User: How can a nanobody grip a surface where histidines and long, positively charged side chains surround only a little hydrophobic area? The site lies on a uracil-DNA glycosylase-like domain-containing protein from Chloroflexota.

Target: MSDYFPQSALTKRGFSPIIDEASRVLILGTMPSEESLRRQEYYGHPRNQFWHILSAIYQVPFAEAYPDRVALLHQKQLAVWDVLEYCERRGSLDQAIRKAVPNDFRGLFATYQNLRVIVLNGQKAFHLFEHRVLTQQALTQLPRWLMPSTSPAATMPLAEKIKRWSRIIEV

Starting nanobody: EVQLVESGGGLVQAGGSLRLSCAASGSTFSIFMMGWYRQAPGKQRVVVASILGDGDTNYSNSVKGRFTISRDNAKNTVYLQMNSLKPEDTAVYYCWLLLESNGLYWGQGTQVTVSS

Advisor: The starting design lies against the target's helical stretch from Gln123 to Thr135 and reaches the neighboring Ile97 to Lys99, using all three CDRs and part of its framework. Numbering is sequential along each chain, not by an antibody scheme. All structures and outcomes here are computed predictions rather than laboratory measurements.

User: What does L98Y+L99A do?

Advisor: In CDR3, Leu98 rests against the target's Gln123, Lys124 and His127, while Leu99 only grazes Lys124. The pair is predicted to be strongly deleterious, leaving no reliable pose. Tyrosine may be too bulky against the helix, but the two mutations cannot be separated.

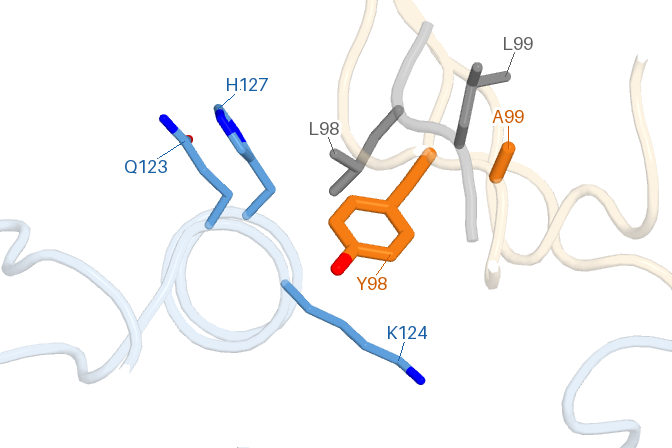
L98Y+L99A is shown with old side chains in gray, new ones in orange, and the target's Gln123, Lys124 and His127 in blue. Here and below, any dashes link polar atoms that lie close in one sampled model; the text follows the consensus of the predictions, so the two can differ.

User: And M33Q+D54Y?

Advisor: Met33 in CDR1 touches the target's His127, Leu128 and His131. Asp54 in CDR2 meets the target's Arg98 and hydrogen-bonds to its Lys99 backbone. This mutant is predicted to be strongly deleterious and cannot be placed confidently. Lost hydrophobic packing or lost negative charge could be responsible.

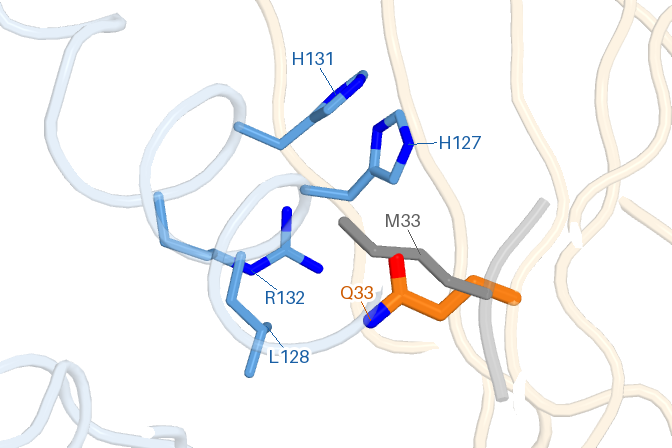
M33Q, laid onto the earlier pose, appears with target residues His127, Leu128, His131 and Arg132.

User: What about S50H?

Advisor: Ser50 in CDR2 sits against the target's His131, hydrogen-bonding to it and to Arg132. Histidine here is predicted to be strongly deleterious. No dependable pose emerges, perhaps because a ring does not fit the space.

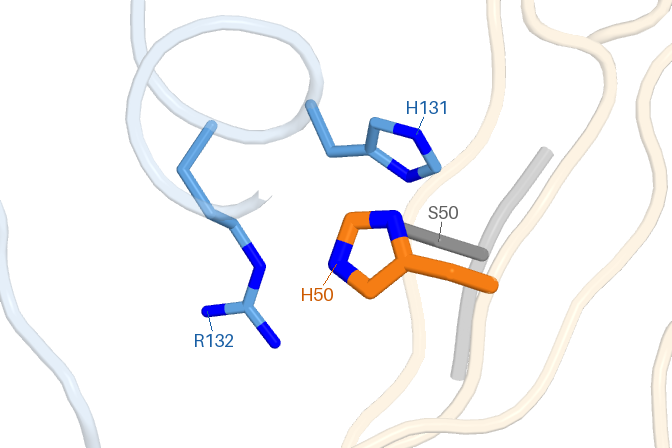
S50H is shown beside the target's His131 and Arg132.

User: How does F32L+T57S fare?

Advisor: Phe32 in CDR1 lies against the target's Ile97, Lys124 and Leu128, and Thr57 in CDR2 brushes its Arg132. The combination is predicted to be strongly deleterious, with no trustworthy pose. Losing the ring's packing seems the likelier cause, though neither mutation is isolated.

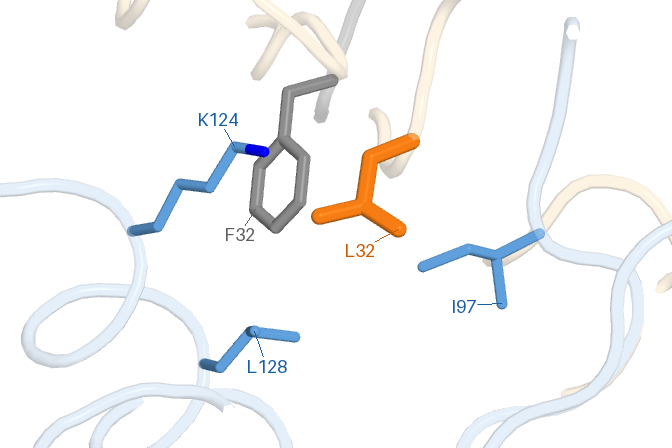
F32L is shown with the target's Ile97, Lys124 and Leu128.

User: What happens with M33F+S50L?

Advisor: The binder's Met33 and Ser50 both touch the target's His131, with the methionine also reaching His127 and Leu128, and the serine Arg132. Enlarging both is predicted to be strongly deleterious. The nanobody finds no convincing placement, which may reflect crowding around that shared histidine.

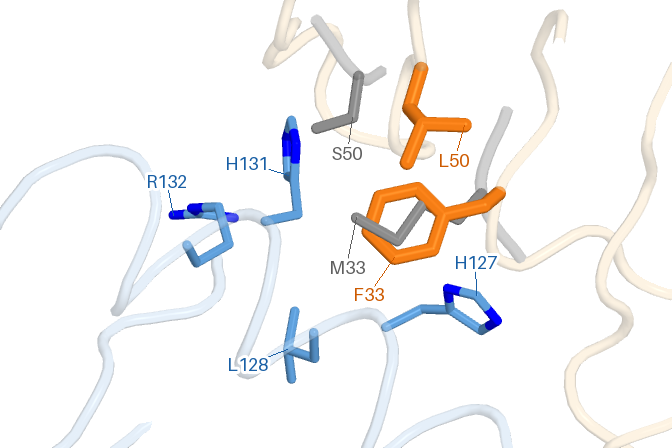
M33F+S50L appears with target residues His127, Leu128, His131 and Arg132.

User: And D56T?

Advisor: Asp56 in CDR2 holds the target's Arg132 through a salt bridge and a hydrogen bond from its own backbone. The mutation is predicted to be deleterious. Threonine hardly reaches the arginine, and the binder's Leu52 loses contact with it too, suggesting that the charge helps organize this patch.

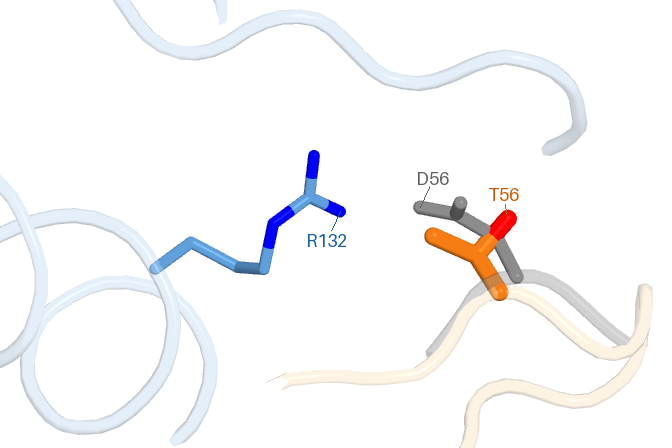
D56T is shown beside the target's Arg132.

User: What about D56T+N58Q?

Advisor: Like Asp56, CDR2's Asn58 touches the target's Arg132, and it hydrogen-bonds to the target's Thr135 and His131 backbone. This pair is predicted to be deleterious. Gln58 still touches Arg132 but bonds to the target's Gln136, and the salt bridge is again missing. The longer amide apparently cannot make up for D56T.

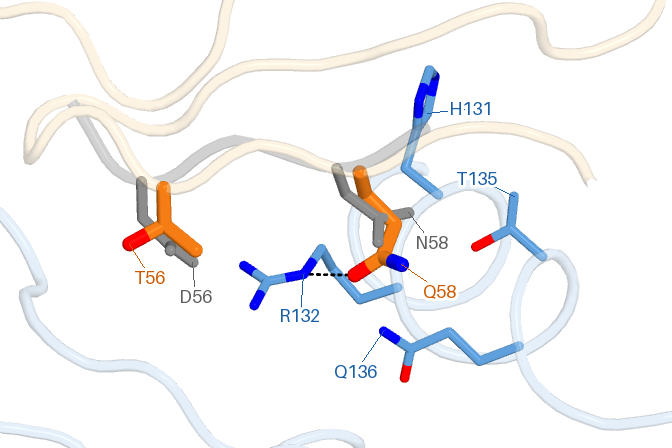
D56T+N58Q appears with the target's His131, Arg132, Thr135 and Gln136.

User: What does S50L do alone?

Advisor: It replaces the serine bonded to the target's His131 and Arg132, and is predicted to be deleterious. Leucine touches His131, but the pose shifts, and framework Tyr37 loses its hydrogen bonds to the target's His127 and Glu130. Bulk probably displaces the helix from this face of the nanobody. M33F+S50L fares worse still, so M33F seems to add harm in that pairing.

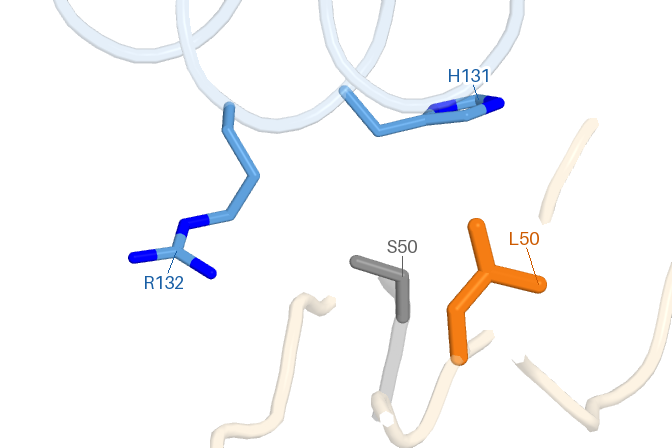
S50L is shown with the target's His131 and Arg132.

User: How about F32Y?

Advisor: This adds a hydroxyl to the ring lying against the target's Ile97, Lys124 and Leu128. It is predicted to be deleterious. Tyrosine keeps the first two contacts but loses Leu128, plausibly because a polar tip suits that hydrophobic spot poorly.

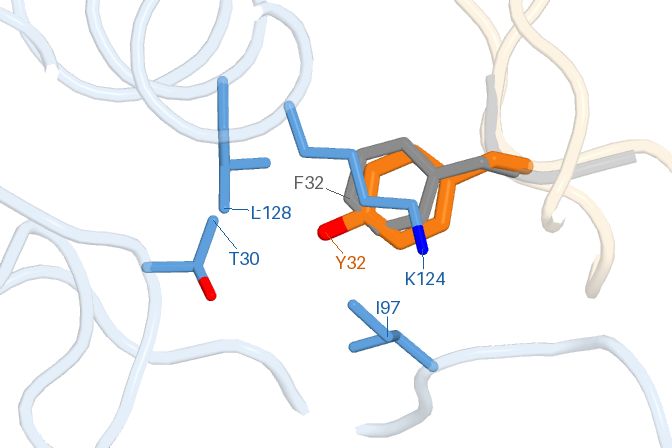
F32Y appears with the target's Thr30, Ile97, Lys124 and Leu128.

User: And S50G?

Advisor: Glycine removes the side chain that hydrogen-bonds to the target's His131 and Arg132. The mutation is predicted to be beneficial, and this mutant replaces the starting design as the current lead. Gly50 scarcely touches His131, while the binder's Asn58 gains packing and a hydrogen bond there, giving up the target's Thr135. Taken with the histidine and leucine results, this suggests that room matters more here than serine's bonds.

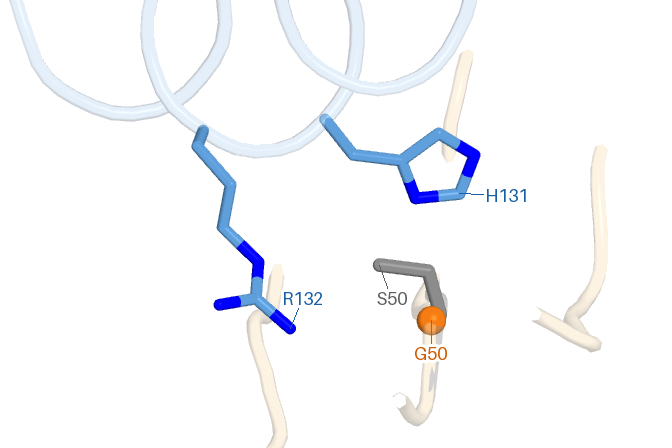
S50G is shown beside the target's His131 and Arg132.

User: What does F32D do to the current lead?

Advisor: A carboxylate replaces the ring contacting the target's Ile97, Lys124 and Leu128. This is predicted to be strongly deleterious. Asp32 forms a salt bridge with Lys124 and bonds to the Ile97 backbone, but leaves Leu128, and the binder's Glu100 loses its backbone hydrogen bond to Lys124. The new polar contacts apparently cannot repay the lost packing and the cost of desolvating a charge.

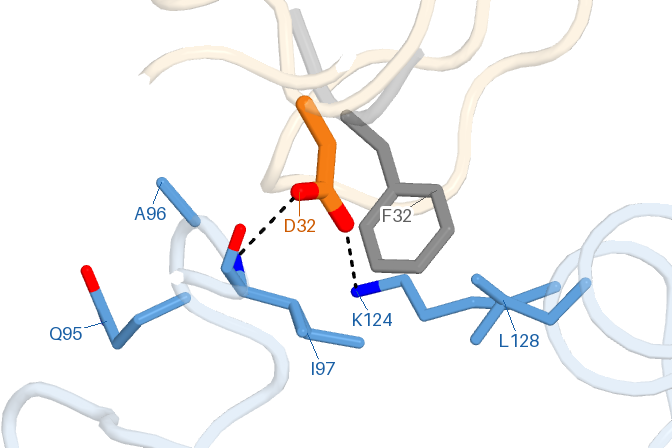
F32D appears with the target's Gln95, Ala96, Ile97, Lys124 and Leu128.

User: What about T57N+N102D?

Advisor: Thr57 has no consistent target contact in the current lead, and Asn102 in CDR3 only skims the target's Gln123 and Lys124. The pair is predicted to be beneficial and joins S50G in the current lead. Asn57 grazes the target's Arg132, while Asp102 settles against its Gly122, Gln123 and Ser149 and bonds to the Gln123 and Lys124 backbone. The binder's Leu52 and Leu104 also gain packing. A carboxylate suits the exposed backbone NH groups at a helix's start, a plausible explanation, although neither mutation is assessed alone.

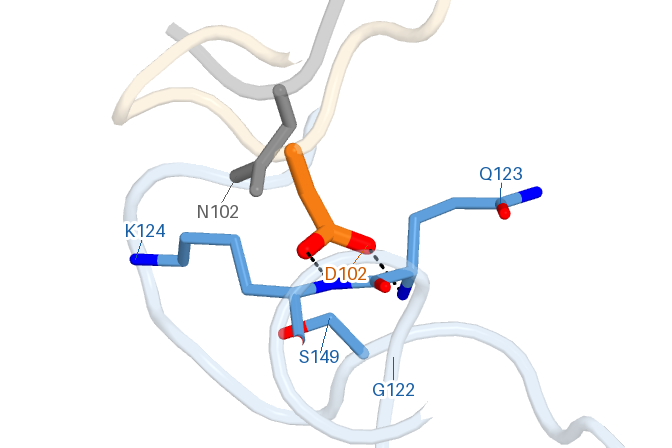
N102D is shown with the target's Gly122, Gln123, Lys124 and Ser149.

User: How does F32T+D56A fare?

Advisor: The binder's Phe32 now touches the target's Ile97 and Lys124, while Asp56 engages the target's Arg98 to Ala100 stretch as well as Arg132. Replacing both is predicted to be strongly deleterious. No reliable pose remains, probably because aromatic packing and a salt bridge disappear together.

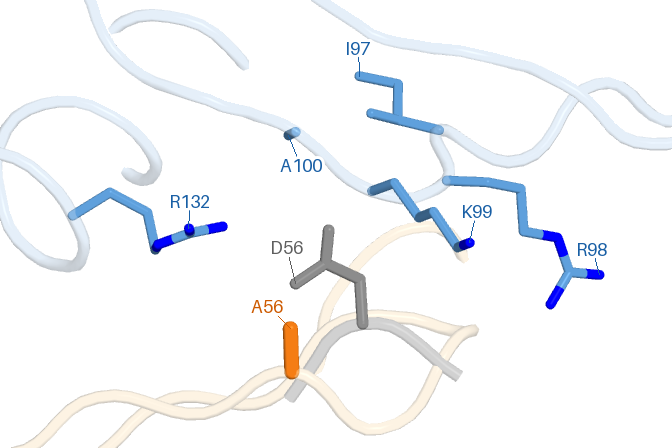
D56A appears with the target's Ile97, Arg98, Lys99, Ala100 and Arg132.

User: And S101N?

Advisor: Ser101 in CDR3 makes glancing contact with the target's Ala153 and Ala154. The mutation is predicted to be neutral and is not kept. Asparagine touches them just as lightly, suggesting a peripheral position.

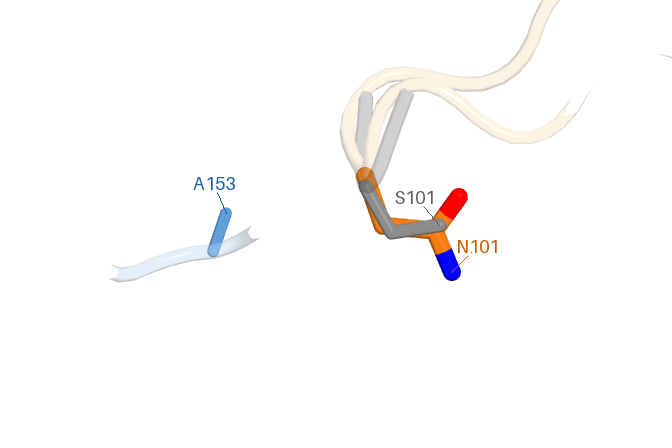
S101N is shown near the target's Ala153.

User: What happens with N58Y?

Advisor: The binder's Asn58 nestles against the target's His131 and Arg132, hydrogen-bonding to both. Tyrosine is predicted to be deleterious. The nanobody adopts a different pose, with the ring against the target's His127, Glu130, His131 and Thr135. It probably cannot reproduce the compact amide's bonding geometry.

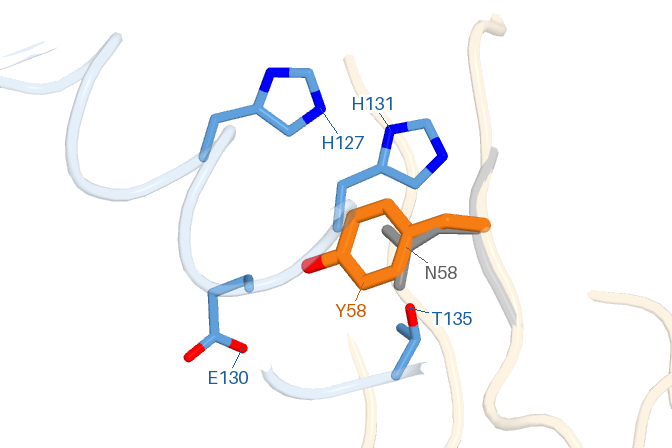
N58Y, with the old binder laid onto the new pose, appears with the target's His127, Glu130, His131 and Thr135.

User: What about W96S?

Advisor: Trp96 in CDR3 leans on the target's His127 and His131. Serine is predicted to be beneficial and enters the current lead. It makes no steady target contact, but the binder's Met33 regains the target's His127, and the binder's Asp54 moves its salt bridge from the target's Arg98 to Arg90. Relief of crowding is possible, though the contacts do not clearly explain the gain.

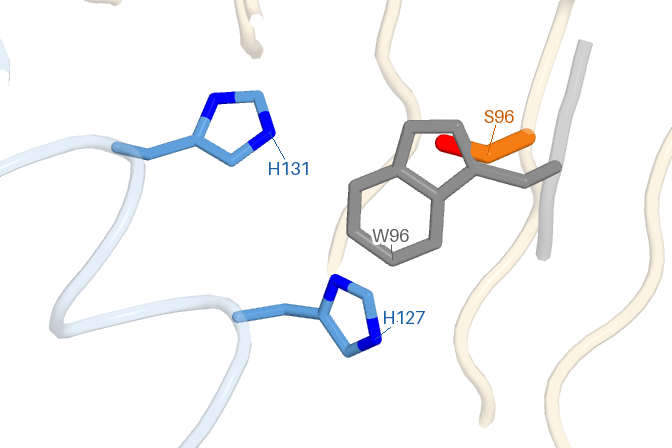
W96S is shown with the target's His127 and His131.

User: Which design is best overall, and what does this target want?

Advisor: The best carries S50G+T57N+W96S+N102D. Together these mutations are predicted to be strongly beneficial relative to the start, and the interface is modelled with confidence.

Best design: EVQLVESGGGLVQAGGSLRLSCAASGSTFSIFMMGWYRQAPGKQRVVVAGILGDGDNNYSNSVKGRFTISRDNAKNTVYLQMNSLKPEDTAVYYCSLLLESDGLYWGQGTQVTVSS

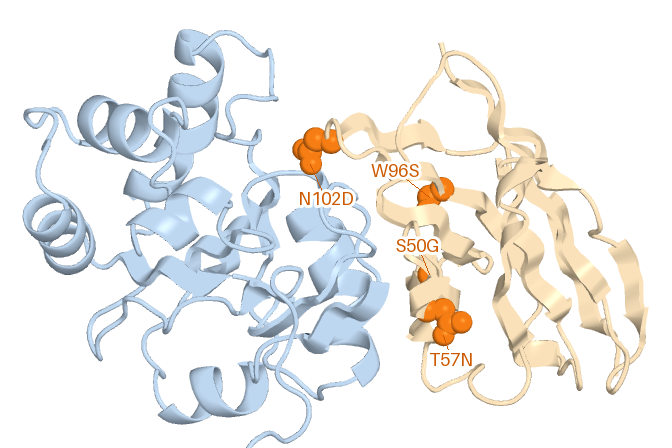
The whole final complex has the target in pale blue, the binder in pale orange, and side chains that differ from the start as orange spheres.

The predictions favor phenylalanine at binder position 32, against the target's Ile97, Lys124 and Leu128. They favor aspartate at 56 to pair with the target's Arg132, and a compact amide at 58 to bond with its His131 and Arg132. Aspartate at 102 appears to suit the start of the helix, though it is only assessed alongside Asn57.

The binder's Met33, Tyr37, Val47, Leu98 and Leu104 cover the helix, while its Asp54 and Glu100 pair with the target's Arg90 and Lys124. Their individual contributions remain unresolved.

Near the target's His131, the predictions favor small residues, with glycine at binder position 50 and serine at 96. They disfavor bulk at 50, tyrosine at 58, polarity at 32 and loss of the charge at 56. At this site, a side chain that makes contacts is not always better than one that leaves its neighbors room.